# Mutating a nanobody against a PD-(D/E)XK nuclease family transposase

The starting design was a nanobody (VHH) modelled against a PD-(D/E)XK nuclease family transposase, or possibly one domain of it. Nothing was tested at the bench: all structures and binding effects here are computed predictions.

Target sequence: MKTISLNGKDFSLKYTLRAFFVFETISGYPFQFGKMLDEFLLFYSFLLASNQELFKMEFEEFIELCENDLTLFEQFKEFILDEIKLRSQSAGNDVKKKKVTTRKRKP

Starting nanobody: QVQLVESGGGLVQAGDSLRLSCAASGRTVILYRMGWFRQAPGKERERVASINTVLGITDYADSVKGRFTISRDNAKRTLYLQMNTLKPEDTAVYYCAAKDYPNNGYWGQGTQVTVSS

Backbone model:
Amino acid sequence: MKTISLNGKDFSLKYTLRAFFVFETISGYPFQFGKMLDEFLLFYSFLLASNQELFKMEFEEFIELCENDLTLFEQFKEFILDEIKLRSQSAGNDVKKKKVTTRKRKP
Amino acid sequence: QVQLVESGGGLVQAGDSLRLSCAASGRTVILYRMGWFRQAPGKERERVASINTVLGITDYADSVKGRFTISRDNAKRTLYLQMNTLKPEDTAVYYCAAKDYPNNGYWGQGTQVTVSS
Repeated sequence: MKTISLNGKDFSLKYTLRAFFVFETISGYPFQFGKMLDEFLLFYSFLLASNQELFKMEFEEFIELCENDLTLFEQFKEFILDEIKLRSQSAGNDVKKKKVTTRKRKP
Repeated sequence: QVQLVESGGGLVQAGDSLRLSCAASGRTVILYRMGWFRQAPGKERERVASINTVLGITDYADSVKGRFTISRDNAKRTLYLQMNTLKPEDTAVYYCAAKDYPNNGYWGQGTQVTVSS
């Protein structure tokens, strides 16, 4: 969970399947990295999913806000990447640590 | 808590044009999909046109393609249906419909459109 400020008001970002389902509901297809519009729509979808009843901005207004403050999209990208790293590292690092410890015992 | 109110219906002659409006009021929510449906006497309700309000993508029933145009003024949260070259077969009650997140549906009360021969 992360807090991000839009026009002086604080909103949550929560990494959930629901946020990706909001993207699919609006766009009609699953999210993939690479298309700029889709990445901004994912950000919008996360705000909708994480701030039900509090986030009421139309998409055109939201895009205009992001154009005027480039740190907003950068903060969202950092949040997504951090969440992906945490989930991947937790599973993969435990397995890799066990293999490395076993190898250290070899003369 | 979202109310949709249609207007612009009436009695016209074949070949005339009409513009329907649908104003959204009440709780401010994002209506990501909106559309027009119609129901003629003795028939089932059918989709006429729809718009994805976020992406601007529109879709039309075959019977109205080229004659009807759906649009939305996002700032006013008002949906329109421009109906050109009206035919007696277009006679129906026209309903505005919308979906929000998390996918609640809303319907207007309907507006009568009658096209005389």

Residues are numbered sequentially along each chain, without an antibody numbering scheme.

The nanobody sat across target helices and a neighbouring loop. In CDR1, R27 formed a salt bridge with target E53, and T28 rested on target K56. Binder I30 lay against target L48, K56, M57 and E58, and binder Y32 against target T25 and I26.

In CDR2, N52 hydrogen-bonded to the backbone of target I26, while V54 met target I26 and F59. In CDR3, Y101 hydrogen-bonded to target R18 and leaned on target R18, V22 and A49. The framework added a salt bridge from R72 to target E58 and a hydrogen bond from N74 to target E60.

Each trial mutated the parent, meaning the best design up to that point.

## Trial 1: R27→K/L55→I

The R27→K/L55→I binder was predicted to bind more weakly than the parent. Binder R27 had paired with target E53, and L55 had only grazed target I26, S27 and L41. Lysine keeps the charge with less reach, and isoleucine branches closer to the backbone. Either could have mattered, but the variant had no reliable placement from which to read new contacts.

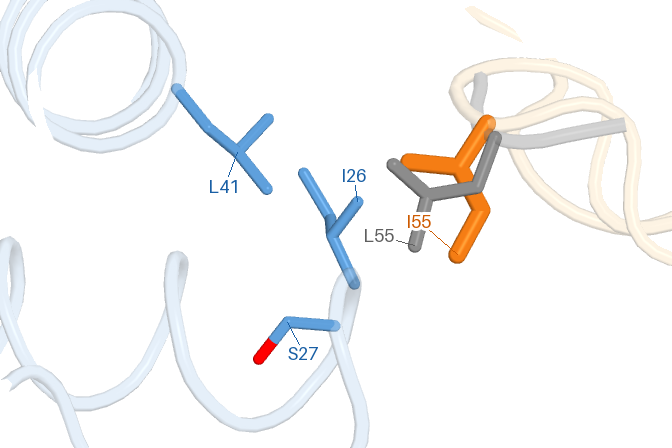
Binder L55→I beside target I26, S27 and L41, with the old side chain gray, the new one orange and target residues blue. In every panel, a dashed line is a polar contact in that particular model; the discussion ignores those that don't recur across predictions.

## Trial 2: N52→W

The predicted affinity conferred by N52→W trailed the parent's by a wide margin. Asparagine's small amide had hydrogen-bonded to the backbone of target I26. A bulky indole probably could not reproduce that geometry, and the model found no convincing way to dock the variant.

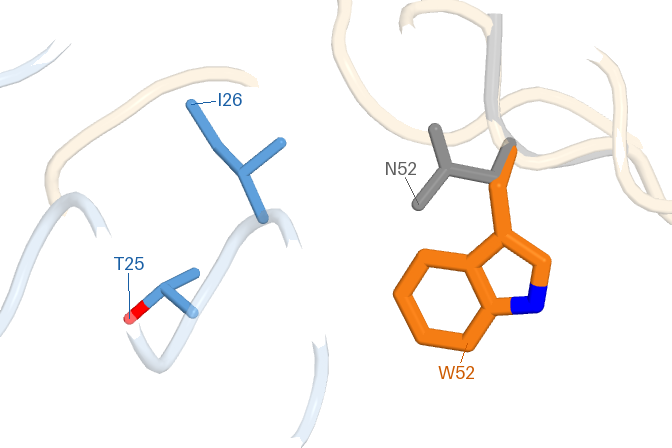
Binder N52→W near target T25 and I26, overlaid on the parent's pose.

## Trial 3: N52→M/Y101→D

For N52→M/Y101→D, the computed call was much weaker binding. Methionine has no side-chain donor for the backbone of target I26. Aspartate might in principle pair with target R18, but it lacks the ring that Y101 had laid against target R18, V22 and A49. The pose became uncertain, and the two effects could not be separated.

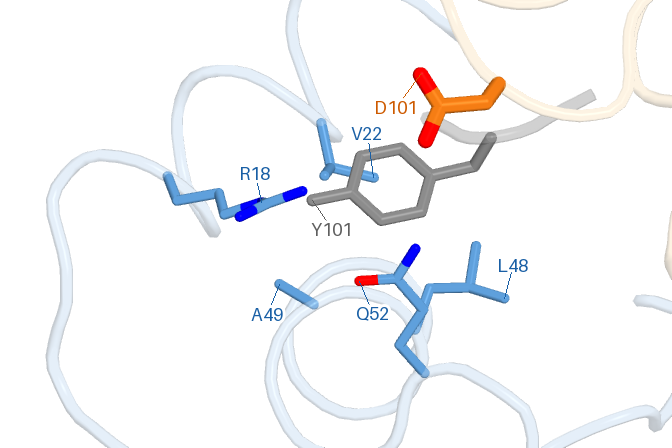
Binder Y101→D overlaid on the parent's pose, with target R18, V22, L48, A49 and Q52.

## Trial 4: V54→S/L55→F

After V54→S/L55→F, the modelled affinity for the target was far lower. Binder V54 had made nonpolar contact with target I26 and F59, which serine is poorly suited to replace. Phenylalanine also added bulk where L55 had only skimmed the surface. Lost packing or crowding could be responsible, though no dependable complex emerged to distinguish them.

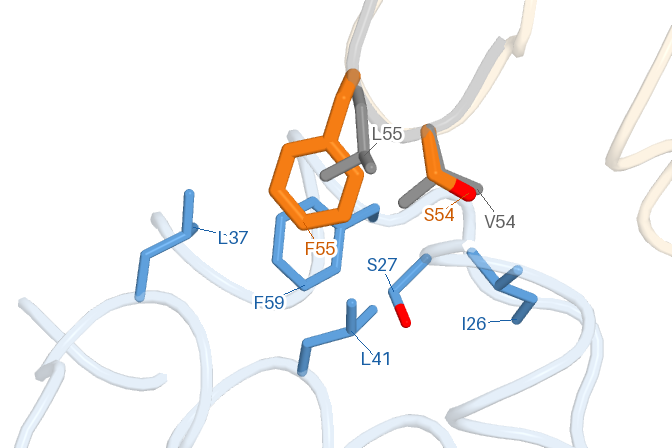
Binder V54→S/L55→F overlaid on the parent's pose, with target I26, S27, L37, L41 and F59.

## Trial 5: N52→D/Y101→S

The predicted binding verdict on N52→D/Y101→S was much worse than for the parent. Aspartate resembles asparagine in shape but cannot normally donate a hydrogen bond, which may have mattered at the backbone of target I26. Serine gave up the aromatic surface that had covered target V22 and A49. The new contacts remained unresolved.

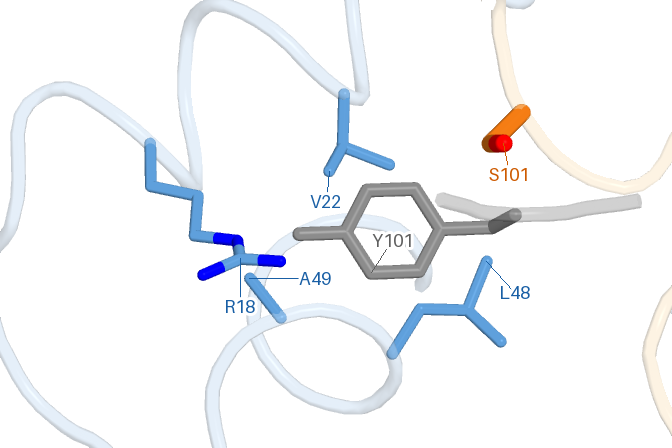
Binder Y101→S overlaid on the parent's pose, with target R18, V22, L48 and A49.

## Trial 6: I30→V

With I30→V in place, the binder was expected to underperform the parent. Isoleucine had nestled against target L48, K56, M57 and E58. Valine is only one carbon smaller, yet the variant could not be placed with confidence. This suggested that the site needed isoleucine's reach as well as its nonpolar character.

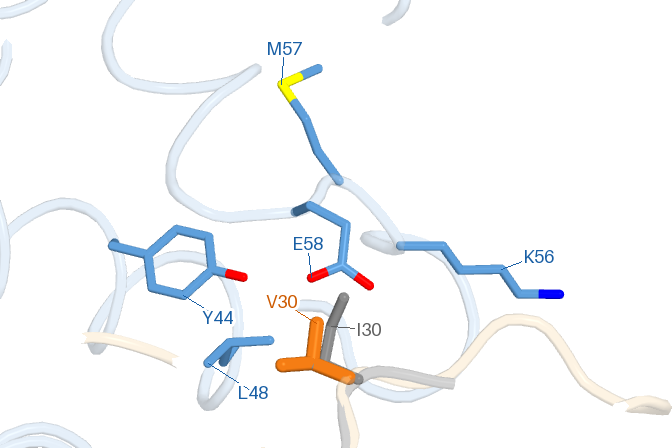
Binder I30→V overlaid on the parent's pose, with target Y44, L48, K56, M57 and E58.

## Trial 7: I30→T/Y101→A

The I30→T/Y101→A binder was predicted to bind far more weakly than the parent. Threonine put a shorter, polar side chain at the position facing target L48 and M57. Alanine removed both the ring and the hydroxyl that had engaged target R18. Two separate patches were probably undermined together, and the docking was unreliable.

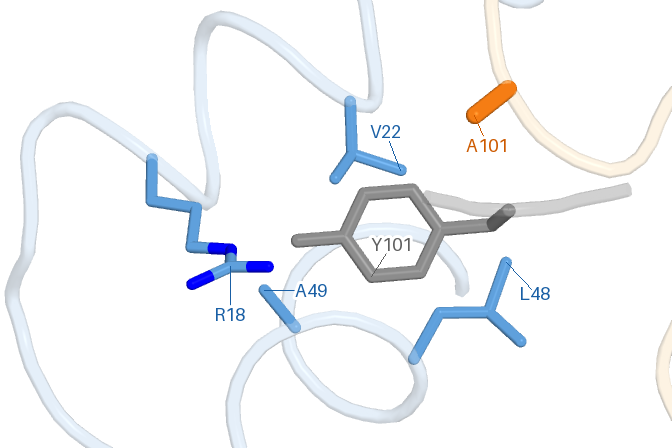
Binder Y101→A overlaid on the parent's pose, with target R18, V22, L48 and A49.

## Trial 8: R27→S/Y32→A

The computed affinity conferred by R27→S/Y32→A fell far short of the parent's. Serine could not form the salt bridge to target E53, and alanine offered little to replace the ring lying on target T25 and I26. With both CDR1 side chains trimmed and no trustworthy pose, neither mutation could be singled out.

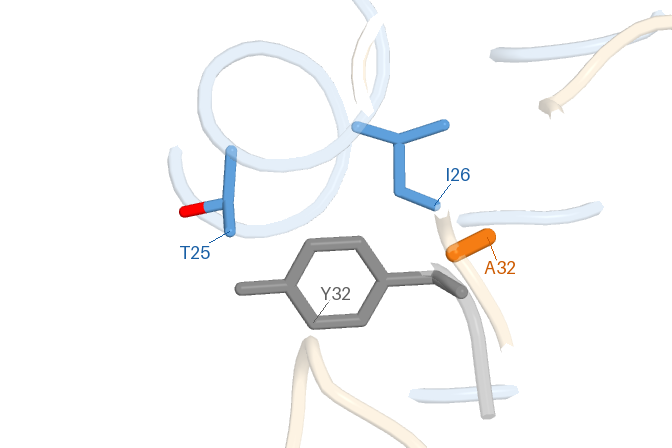
Binder Y32→A beside target T25 and I26.

## Trial 9: Y32→R

For Y32→R, the prediction was greatly weakened binding. Tyrosine had presented a flat ring to target T25 and I26. Arginine is also large, but it is flexible and charged, and the model could not settle on a binding mode. Size alone seemed insufficient on this uncharged patch.

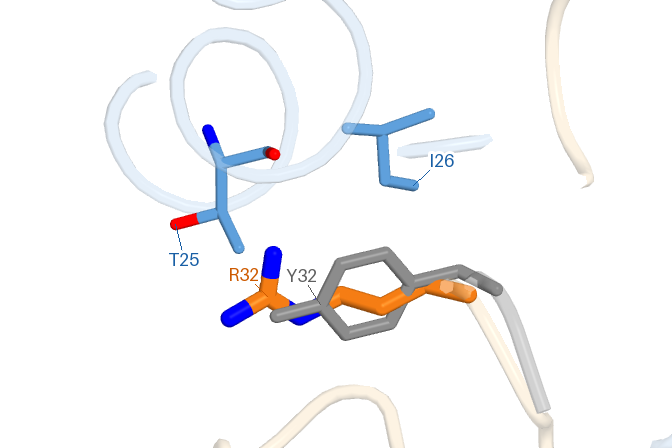
Binder Y32→R overlaid on the parent's pose, with target T25 and I26.

## Trial 10: R27→E/Y32→Q

After R27→E/Y32→Q, the expected affinity was much lower. Glutamate reversed the charge facing target E53, potentially turning attraction into repulsion. Glutamine replaced the ring on target T25 and I26 with a flexible polar chain. Both are plausible costs, although the variant's position was too uncertain to confirm either.

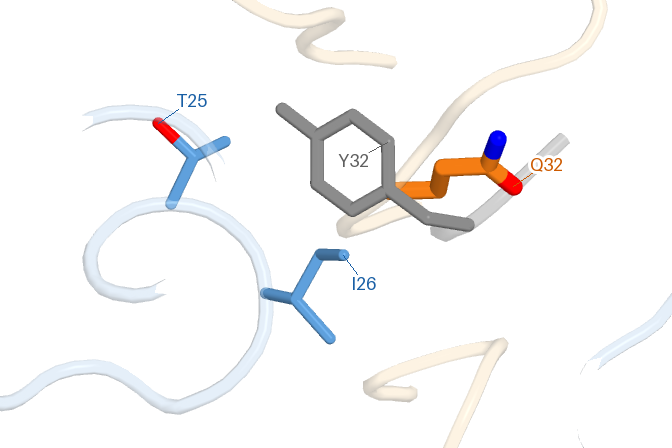
Binder Y32→Q beside target T25 and I26.

## Trial 11: Y32→S

The modelled verdict on Y32→S was a large loss of binding. Serine kept a hydroxyl but lacked the ring that had covered target T25 and I26, and no credible complex resulted. The likely lesson was that a hydroxyl close to the backbone could not stand in for tyrosine's broad surface.

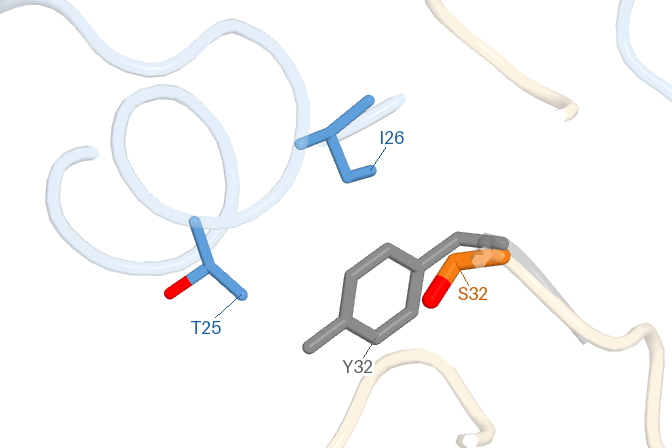
Binder Y32→S overlaid on the parent's pose, with target T25 and I26.

## Trial 12: T28→P/P102→L

With T28→P/P102→L in place, the binder was predicted to outbind the parent. Proline at 28 rested on target K56, as threonine had. In CDR3, P102 had brushed target R18 and Q52, whereas leucine made no lasting contact.

Nearby, binder Y101 exchanged its hydrogen bond to target R18 for one to the backbone of target L48, and binder I30 lost contact with target K56. Proline restricts a backbone, so adding one and removing another may have let the loops settle differently. Neither mutation was isolated, and both were carried into the new parent.

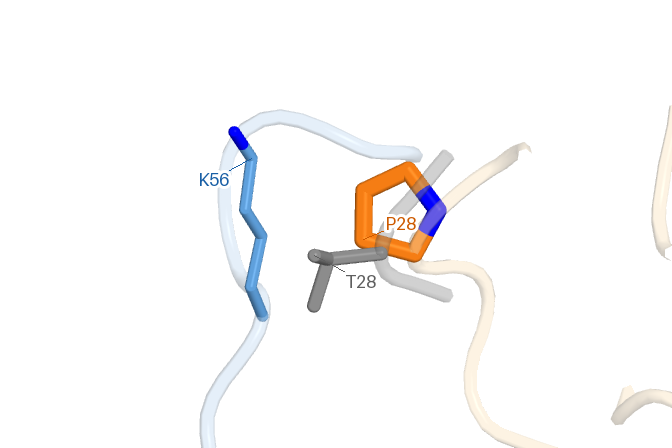
Binder T28→P beside target K56.

## Trial 13: I30→F/L55→M

The I30→F/L55→M binder was computed to bind much more weakly than the new parent. Binder I30 had sat against target L48 and E58, while L55 had lightly touched target I26, S27, L37 and L41. Phenylalanine may have been the wrong shape for the first site, but methionine could also have contributed, and the pose was undetermined.

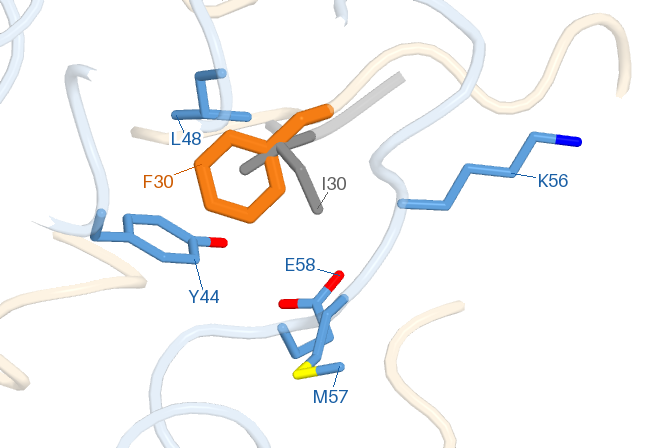
Binder I30→F among target Y44, L48, K56, M57 and E58.

## Trial 14: R33→L/I57→S

The predicted affinity conferred by R33→L/I57→S exceeded the parent's. Neither position 33 in CDR1 nor position 57 in CDR2 made steady contact with the target, before or after, so the contacts did not explain the gain. An indirect effect on loop shape or overall charge was possible. Both mutations were retained.

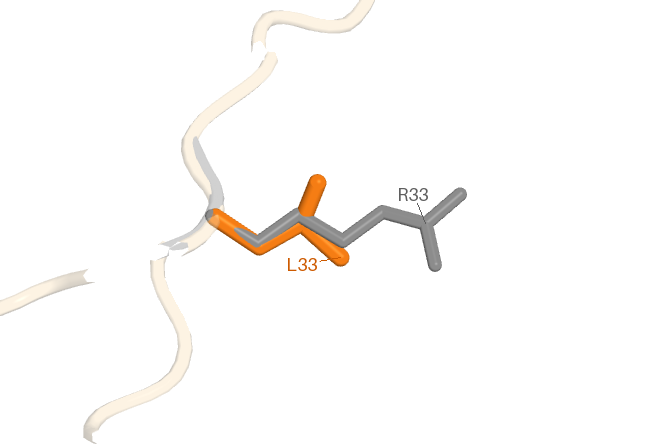
Binder R33→L, with no target residue close enough to draw.

## Trial 15: P28→R

For P28→R, the computed call was improved binding, and this variant became the parent. Arginine lay against target K56, just as proline had, and formed no new salt bridge. Its long aliphatic stem can pack along a lysine despite their like charges, and acidic target E53 and E58 belong to the same loop. That environment may have suited it, though the contacts alone did not account for the improvement.

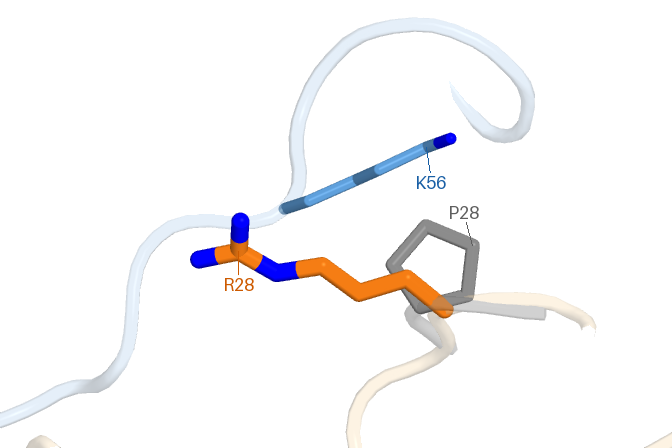
Binder P28→R beside target K56.

## Trial 16: Y32→L

After Y32→L, the predicted affinity was far lower. Leucine still touched target T25 and I26, and contacts even appeared between binder R27 and target E53, and between binder L55 and target I26. A longer contact list therefore did not mean a better design. Together with the other substitutions at 32, this suggested that tyrosine offered a fit that nonpolar character alone could not supply.

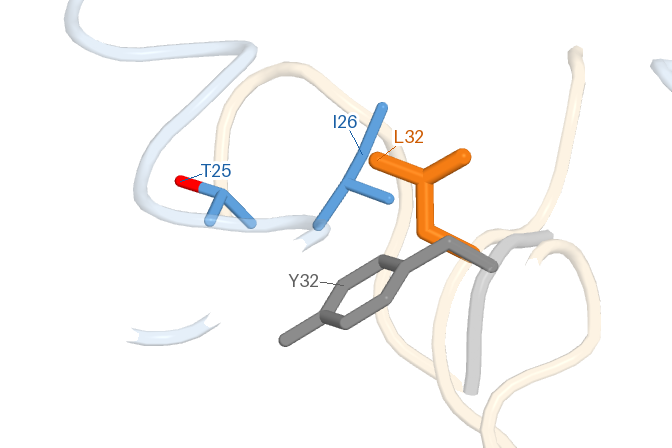
Binder Y32→L beside target T25 and I26.

## The resulting design and what the target favors

The best design came from trial 15 and differed from the start by T28→R/R33→L/I57→S/P102→L. Its predicted binding was far better than the starting design's, although confidence in the modelled interface was only moderate.

Final nanobody: QVQLVESGGGLVQAGDSLRLSCAASGRRVILYLMGWFRQAPGKERERVASINTVLGSTDYADSVKGRFTISRDNAKRTLYLQMNTLKPEDTAVYYCAAKDYLNNGYWGQGTQVTVSS

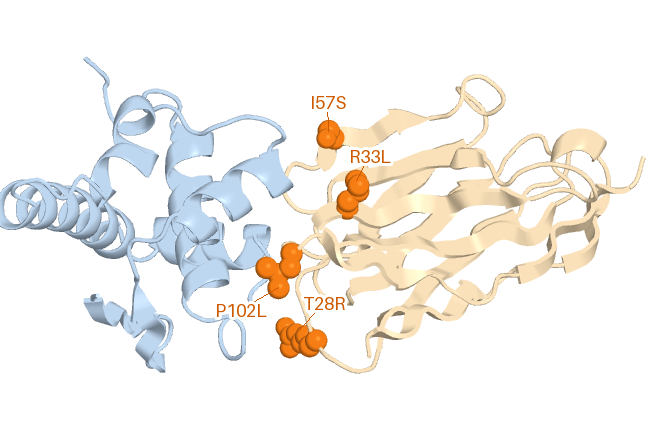
The whole final complex, with the target pale blue, the binder pale orange and side chains that differ from the start as orange spheres.

The predictions favor keeping the contacts around target I26: binder tyrosine 32 on T25 and I26, asparagine 52 bonded to the I26 backbone, and a nonpolar residue such as valine 54 against I26 and F59. They also favor isoleucine 30 against target L48 and E58, and arginine 28 along target K56. Binder tyrosine 101 ended up against target V22 and L48, hydrogen-bonded to the L48 backbone. The cases for V54 and Y101 are less direct, because each was changed only alongside another residue.

Target E58 and E60 appear to suit basic and polar partners. In the final model, framework R72 and R77 formed salt bridges with E58, and N74 hydrogen-bonded to E60, though none of these binder residues was varied.

The predictions argue against replacing Y32 with small, polar, charged or aliphatic side chains, putting bulk at 52, or shortening I30. They favor preserving that core while exploring position 28 and loop residues with little or no target contact, such as 33, 57 and 102.